Minibinder variants against a winged helix-turn-helix transcriptional regulator

The target was a winged helix-turn-helix transcriptional regulator from Actinomycetes.

Target sequence: MSPSLSAEDYTGLLEFRDSVRRFLHWSEQLALASGVTPAQHQLLLAIRGHASGPPTIGEVAGHLLLRHHSVVGLVDRAEHAGLLERRVDPGDGRVVRLQLTPTGLRRLEALAAAHLEEIEGPGPHLRPVRDALGGRAKLRG

Starting minibinder, 84 residues: SRNEEIVDKEFLKLTRAMASVLNKKEAGLDPKTIAEMKSLYDQAIAEEKATVDAASKGDEEARSKAVKAFKKTVKELRKAVKAA

Structure prediction before any mutation:
């Protein structure tokens, strides 16, 4: 037998899901307004956040959970937009690695700062989530 | 370089201002005011691109002029956002 759920429980689940959807929409709009597509934003983050230095396309594909040929297309467009460059590995001339340009890094760092402020601050997109979780945590107490 | 540092810092301010514009849009700020803020944002983006283009050509006079214009437009947008 499953415990019954109240109308309040369903309202809370909906508010959580709606807040997450609004945050993600806001994030996509901010990326576009900052001169990058949402896919480019994720690409730049995968390159900058890769722990062992500039990644290959295959390593980026692993981060993005995308097929290799899809990442090739994203990389081509991002390189054309001046956000990243392909570089030959200095230790192995057959290996190509990805490096952010100064422009690409500028875009990513500004987006990261704005996202952290929204996540940690009083911004409107996650406030209902924080309020709902805080209230339920106290009640379960 | 110093000019790159200035552009980096101003671009951070620009992005934060645009995040505020998006939040004010969600809060119901009048669409005409939002459009004016977006116009200032588009101008700032064009000026930042001009700094990159001038730097790639080695045109320091054009670069300095574009950096000054960029800073001014970012300030105008931030003022407009604060006033709204």
């Amino acid at each position: 037998m499953s415990p019954s759920l109240s109308a309040e429980d369903y309202t809370g689940l909906l508010e959580f899901r709606d807040s997450v959807r609004r945050f993600l929409h806001w994030s996509e709009q901010l990326a576009l307004a900052s001169g990058v597509t949402p896919a480019q934003h994720q690409l730049l983050l995968a390159i900058r956040g890769h722990a062992s230095g500039p990644p290959t396309i295959g390593e980026v594909a692993g981060h993005l959970l995308l097929r290799h040929h899809s990442v090739v297309g994203l990389v081509d467009r991002a390189e054309h937009a001046g956000l990243l460059e392909r570089r030959v590995d200095p230790g192995d001339g057959r290996v190509v690695r990805l490096q952010l340009t100064p422009t690409g890094l500028r875009r990513l760092e500004a987006l990261a700062a704005a996202h952290l402020e929204e996540i940690e601050g009083p911004g409107p997109h996650l406030r209902p989530v924080r309020d709902a979780l805080g209230g339920r945590a106290k009640l379960r107490g | 370089s110093r000019n790159e540092e200035i552009v980096d810092k101003e671009f951070l301010k620009l992005t934060r201002a645009m995040a505020s514009v998006l939040n004010k849009k969600e809060a119901g700020l009048d669409p005409k005011t939002i459009a004016e803020m977006k116009s200032l944002y588009d101008q700032a983006i064009a000026e930042e691109k001009a700094t990159v283009d001038a730097a790639s050509k080695g045109d320091e006079e054009a670069r300095s002029k574009a950096v000054k214009a960029f800073k001014k437009t970012v300030k105008e947008l931030r003022k407009a956002v604060k006033a709204a």

Every structure and every effect on binding described here was predicted by computation, and none was measured.

In round 1, grafting F11->Q onto helix 1 of the starting design was predicted to loosen its grip on the target greatly. The phenylalanine had rested against target residues R106, R107 and A110, and with glutamine the binder could not be placed reliably. An aromatic ring can cover an alanine and the hydrocarbon stems of arginines, a job for which a polar amide is probably ill suited. The starting design remained the current lead.

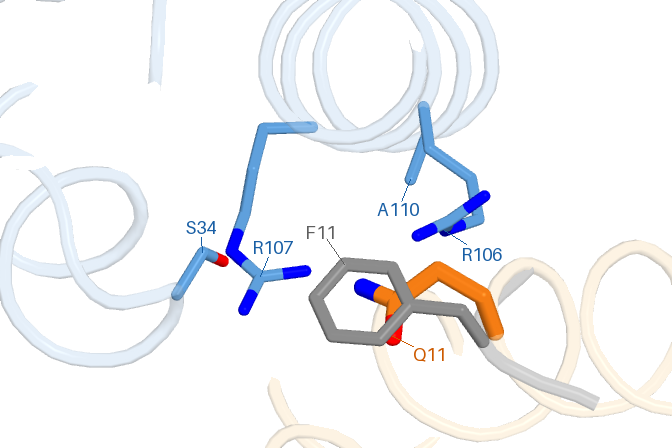
F11->Q near target S34, R106, R107 and A110, with the old side chain in gray, the new one in orange and target residues in blue. Dashes in these pictures mark polar contacts in a single prediction; a bond that most other predictions lack is treated as absent in the text.

With D8->Y in place on helix 1, the round 2 binder was predicted to underperform the current lead. The aspartate had formed a salt bridge with target R106, which a neutral tyrosine cannot reproduce. No dependable bound structure emerged, so the position of the ring was uncertain, and the replacement was dropped.

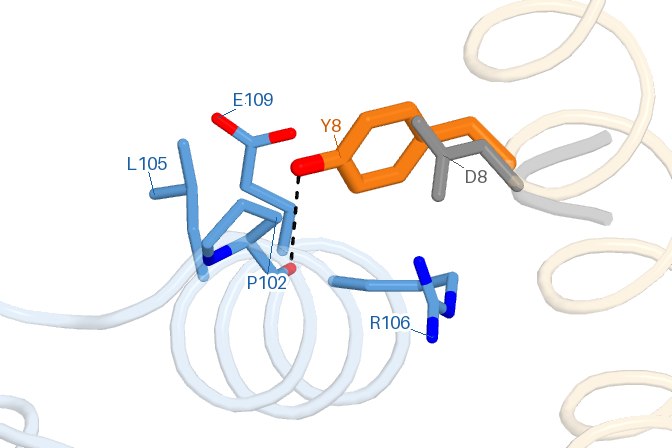
D8->Y beside target P102, L105, R106 and E109.

In round 3, N23->R on helix 1 was predicted to strengthen binding. The asparagine had hydrogen-bonded to target W26, E118 and H125 and leaned on P124. Arginine exchanged these for a salt bridge with E118, while binder Y41 gained a hydrogen bond to target S34. A long, positive side chain may suit this acidic spot better than a short, neutral one. The variant became the current lead.

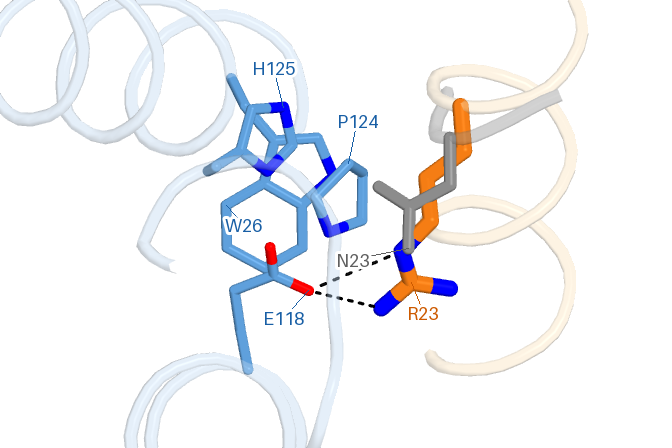
N23->R among target W26, E118, P124 and H125.

The round 4 binder, with D8->F, was expected to bind much less avidly than the current lead. Phenylalanine has no charge with which to maintain the aspartate's salt bridge to target R106, and, as with tyrosine, the modelled complex was too uncertain to interpret. D8 was kept.

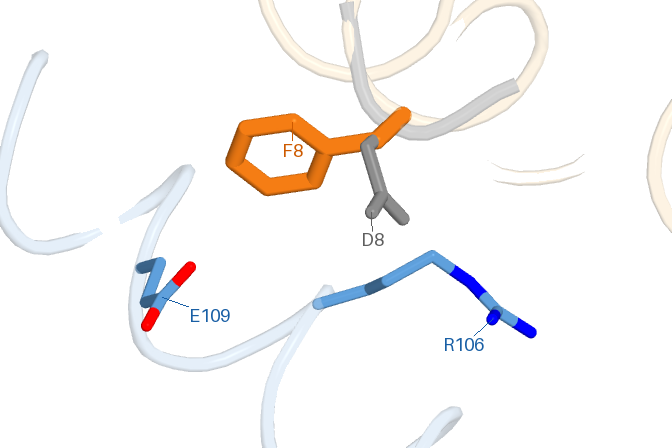
D8->F next to target R106 and E109.

In round 5, grafting R16->Y onto helix 1 of the current lead left its predicted grip about the same. The arginine had lain against target E117 and formed a salt bridge with it. Tyrosine still touched E117 and also covered target A113 and A114, so the added nonpolar contact may have made up for the lost charge pair. The current lead retained R16.

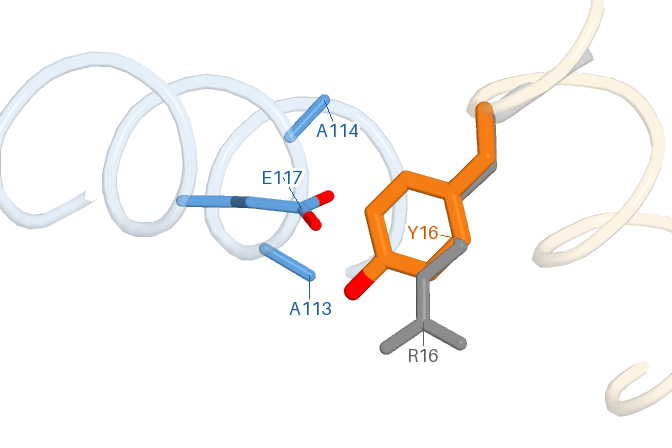
R16->Y alongside target A113, A114 and E117.

With L22->K on helix 1 and E48->D on helix 2, the round 6 binder was predicted to fall short of the current lead. The leucine had nestled against target W26, Q29 and L30, whereas lysine found no lasting partner. The glutamate had made salt bridges to target R106 and R107, but the binder now sat differently, and the shorter aspartate paired with target R77. Either a charge on a largely nonpolar patch or a loss of reach could have been responsible. Neither replacement was kept.

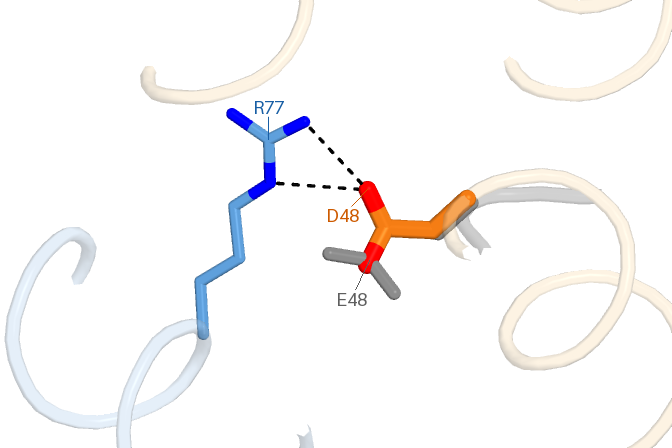
E48->D with target R77, the old binder overlaid on the new pose.

In round 7, E4->R and F11->M together, both on helix 1, were predicted to weaken binding sharply. Binder position 4 only grazed target P102 and R106 with either side chain. Methionine kept the phenylalanine's contact with target R106 but not those with R107 and A110, while binder Y41 came to rest on target S34. Losing the broad ring seemed the likelier cause, although a new positive charge near R106 could also have contributed. Both replacements were discarded.

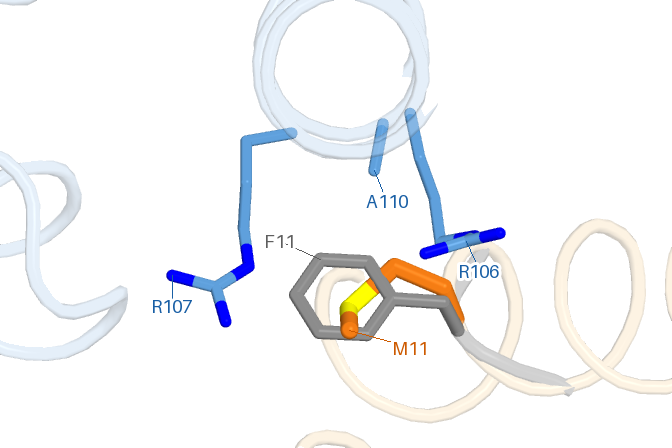
F11->M facing target R106, R107 and A110.

The round 8 binder, with T51->S on helix 2, was expected to bind more avidly than the current lead. The replacement removed a methyl group and preserved the hydroxyl. Neither side chain made sustained contact with the target, so the contacts did not explain the gain. The current lead now carried N23->R and T51->S.

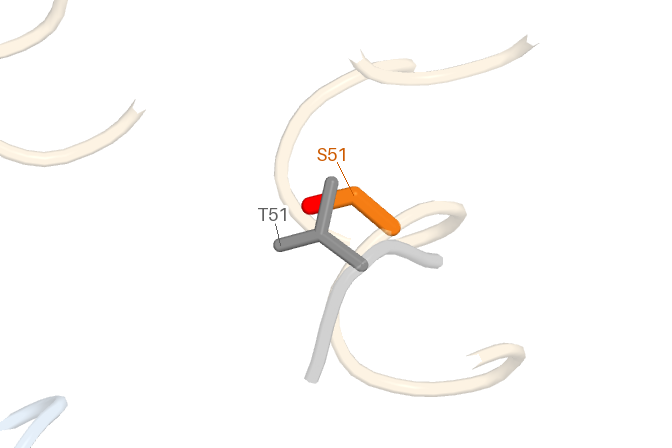
T51->S on the binder, with no target residue near enough to be drawn.

In round 9, introducing M18->I into helix 1 of the current lead greatly loosened its modelled grip. Methionine had spanned target L30 and A33, but isoleucine reached only L30. The neighboring binder residue A19 also lost its backbone hydrogen bond to target W26 and its packing against W26 and L30. Both side chains are hydrophobic, which suggested a problem of shape: isoleucine branches close to the backbone and may have kept this stretch of helix from settling against the target. M18 stayed.

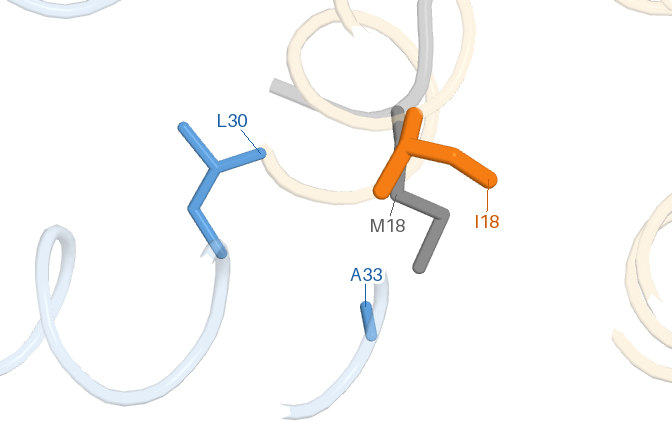
M18->I beside target L30 and A33.

With E26->M in place on helix 1, the round 10 binder was predicted to underperform the current lead. The glutamate had touched and hydrogen-bonded to H125, in a loop of the target. Methionine lay against target R22, H25, W26 and H125 but gave up the hydrogen bond. The wider contact apparently did not compensate for removing a polar, charged group, and the glutamate was retained.

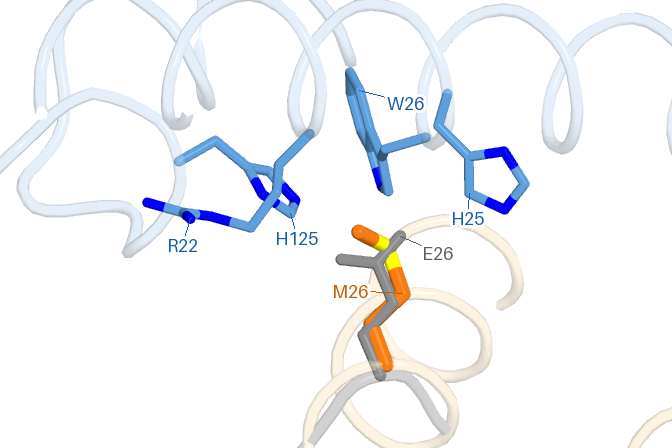
E26->M among target R22, H25, W26 and H125.

In round 11, D8->Q was predicted to weaken binding relative to the current lead. The salt bridge to target R106 gave way to a hydrogen bond with target E109. Glutamine is polar, but it is neutral and longer than aspartate, and its new bond was probably a poor substitute for the charge pair. The replacement was not carried forward.

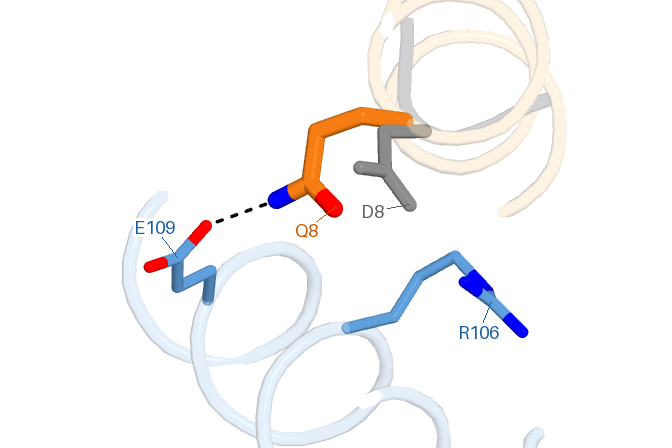
D8->Q near target R106 and E109.

The round 12 binder, with D8->N and L22->F, was expected to bind less avidly than the current lead. Asparagine still reached target R106, though through a hydrogen bond in place of the salt bridge. Phenylalanine kept the leucine's contacts with target Q29 and L30 but exchanged W26 for A33. Binder M18 and A19 both lost touch with target L30, and A19 lost its backbone hydrogen bond to target W26. The larger ring may have displaced its neighbors, but its effect could not be separated from that of the missing charge. The pair was set aside.

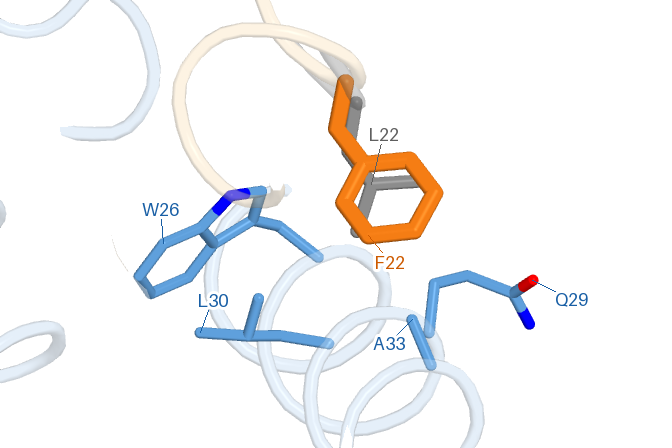
L22->F with target W26, Q29, L30 and A33.

In round 13, grafting F11->D onto the current lead was predicted to loosen its grip severely, and no trustworthy bound arrangement was found. An acid might look like a natural partner for target R106 and R107, but the phenylalanine had been packing against those residues and A110. A short, charged side chain presumably could not cover that surface. F11 was kept.

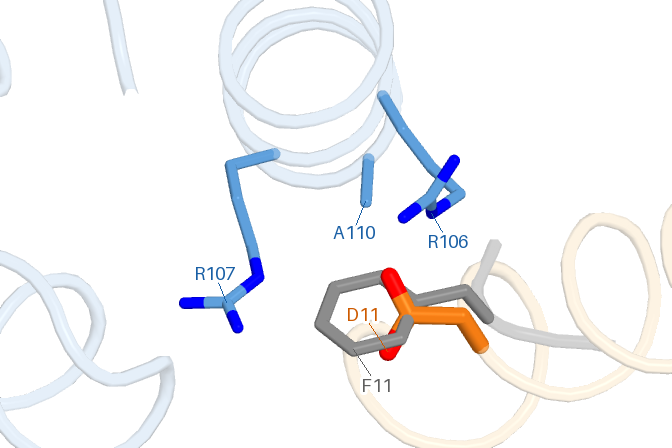
F11->D next to target R106, R107 and A110.

With L12->N in place on helix 1, the round 14 binder was predicted to bind less well than the current lead. Asparagine touched target A110 as leucine had, but binder A19 lost both its packing and its backbone hydrogen bond with target W26. An alanine methyl group offers an amide no hydrogen bond, so the polar side chain was probably a poorer match. The leucine stayed.

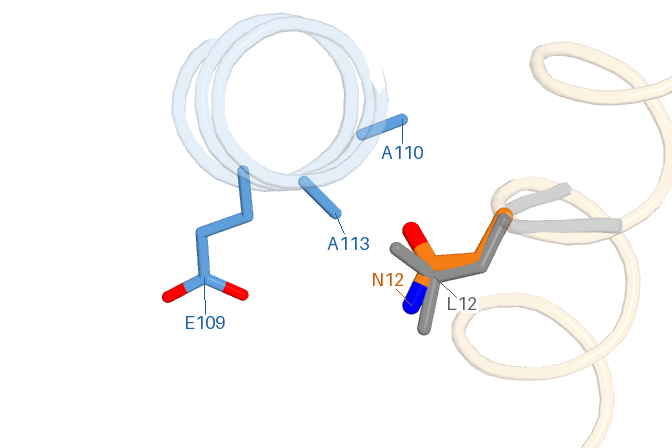
L12->N beside target E109, A110 and A113.

In round 15, L12->V was predicted to leave binding essentially unchanged. Valine preserved the leucine's contact with target A110. Taken with the asparagine result, this suggested that nonpolar character mattered more here than exact size. The current lead went on with L12.

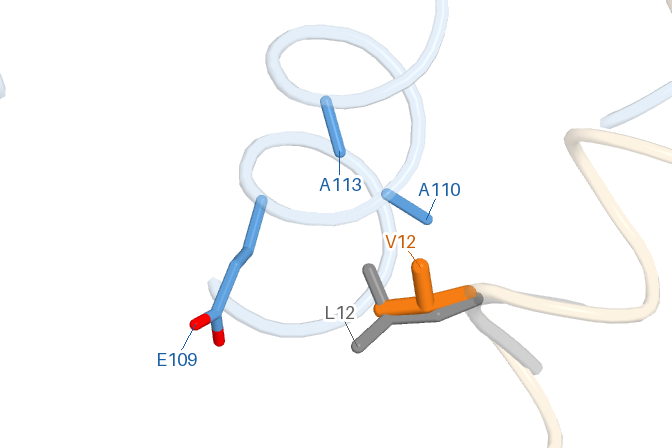
L12->V beside target E109, A110 and A113.

Round 16 returned to D8->Y, now alongside binder R23 and S51, and the variant was expected to bind far less avidly than the current lead. This time the tyrosine could be located, lying against target E109 and hydrogen-bonding to it, with the salt bridge to target R106 gone. As with glutamine, engaging E109 did not appear to repay that loss, and the replacement was again dropped.

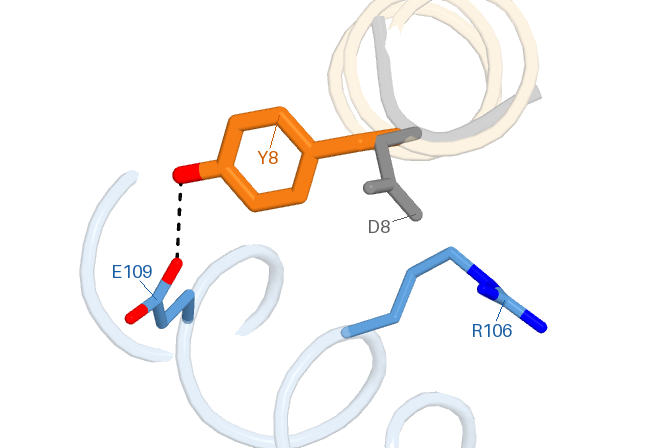
D8->Y near target R106 and E109.

In round 17, F11->Q was tried again, this time on the current lead, and was predicted to loosen its grip greatly. Without the ring against target R106, R107 and A110, the binder once more had no reliable placement. The replacements adopted since round 1 had apparently not made F11 dispensable, and it remained.

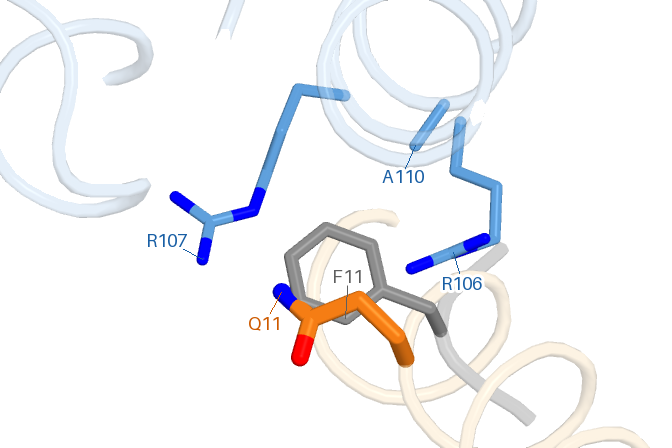
F11->Q facing target R106, R107 and A110.

With Y41->H and I45->M in place on helix 2, the round 18 binder was predicted to outbind the current lead by a wide margin. The tyrosine had hydrogen-bonded to the backbone of target A33 and S34, and the smaller histidine kept the bond to A33 along with the packing against it. The isoleucine had made no persistent contact, whereas methionine settled against target S34, as did binder F11. A smaller ring and a longer, flexible neighbor may have allowed a closer fit around the end of this target helix, although neither replacement was tested alone. Both entered the current lead.

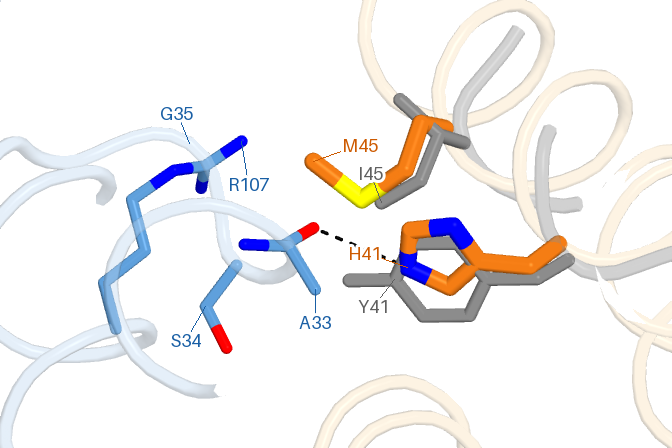
Y41->H and I45->M around target A33, S34, G35 and R107.

In round 19, R23->Y was predicted to weaken binding relative to the current lead. Tyrosine lay against target W26 and H125 and turned the salt bridge with target E118 into a hydrogen bond. Binder T15 also lost contact with target L111, and binder A19 lost its backbone hydrogen bond to W26. Since asparagine and tyrosine both hydrogen-bonded to E118 and both trailed arginine, the positive charge was the likely advantage. R23 was retained.

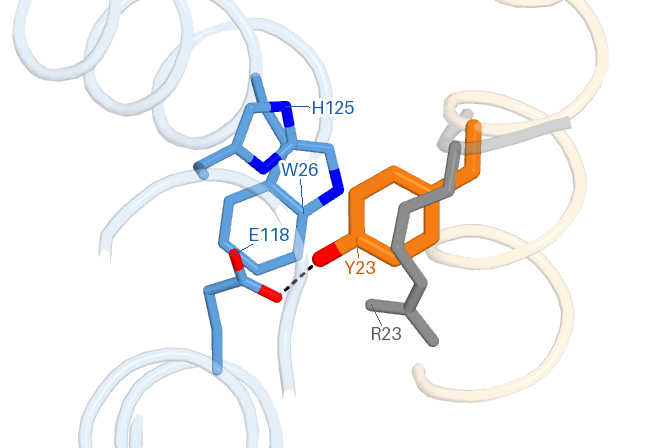
R23->Y among target W26, E118 and H125.

The best design overall came from round 18. It carried N23->R, Y41->H, I45->M and T51->S, had a confidently modelled interface, and was predicted to bind far better than the starting design.

Final sequence: SRNEEIVDKEFLKLTRAMASVLRKKEAGLDPKTIAEMKSLHDQAMAEEKASVDAASKGDEEARSKAVKAFKKTVKELRKAVKAA

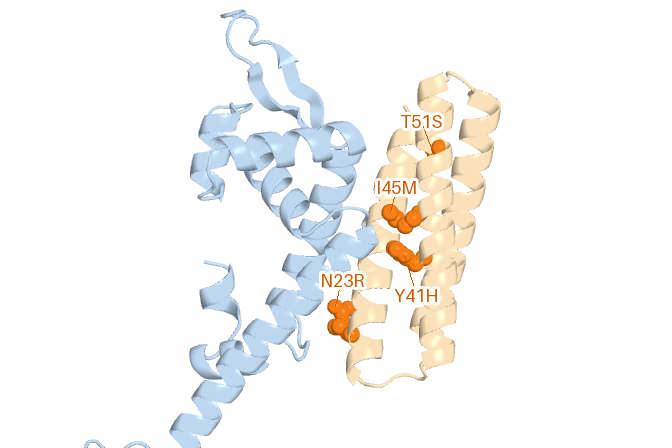
The whole final complex, with the target in pale blue, the binder in pale orange and the side chains that differ from the start as orange spheres.

Against this target, the predictions favored a binder whose first helix presented a closely fitting nonpolar face. That meant phenylalanine at 11 against target R106, R107 and A110, unbranched methionine at 18 across target L30 and A33, and a nonpolar residue such as leucine or valine at 12 against target A110. Binder T15, A19 and L22 completed the face around target L30, although T15 and A19 were never varied and L22 was changed only alongside other replacements.

Around that face, the predictions favored aspartate at 8 for target R106, arginine at 23 for target E118 and glutamate at 26 for target H125, while position 16 accepted arginine or tyrosine beside target E117. On helix 2 they favored H41 and M45 as a pair near target A33 and S34, with binder E48 still bridging to target R106 and R107, and serine at 51 for reasons the contacts did not show. The changes to avoid, on these predictions, were removing the ring at 11, neutralizing 8 or 23, placing isoleucine at 18 or a polar amide at 12, and trading the hydrogen bond at 26 for wider nonpolar contact.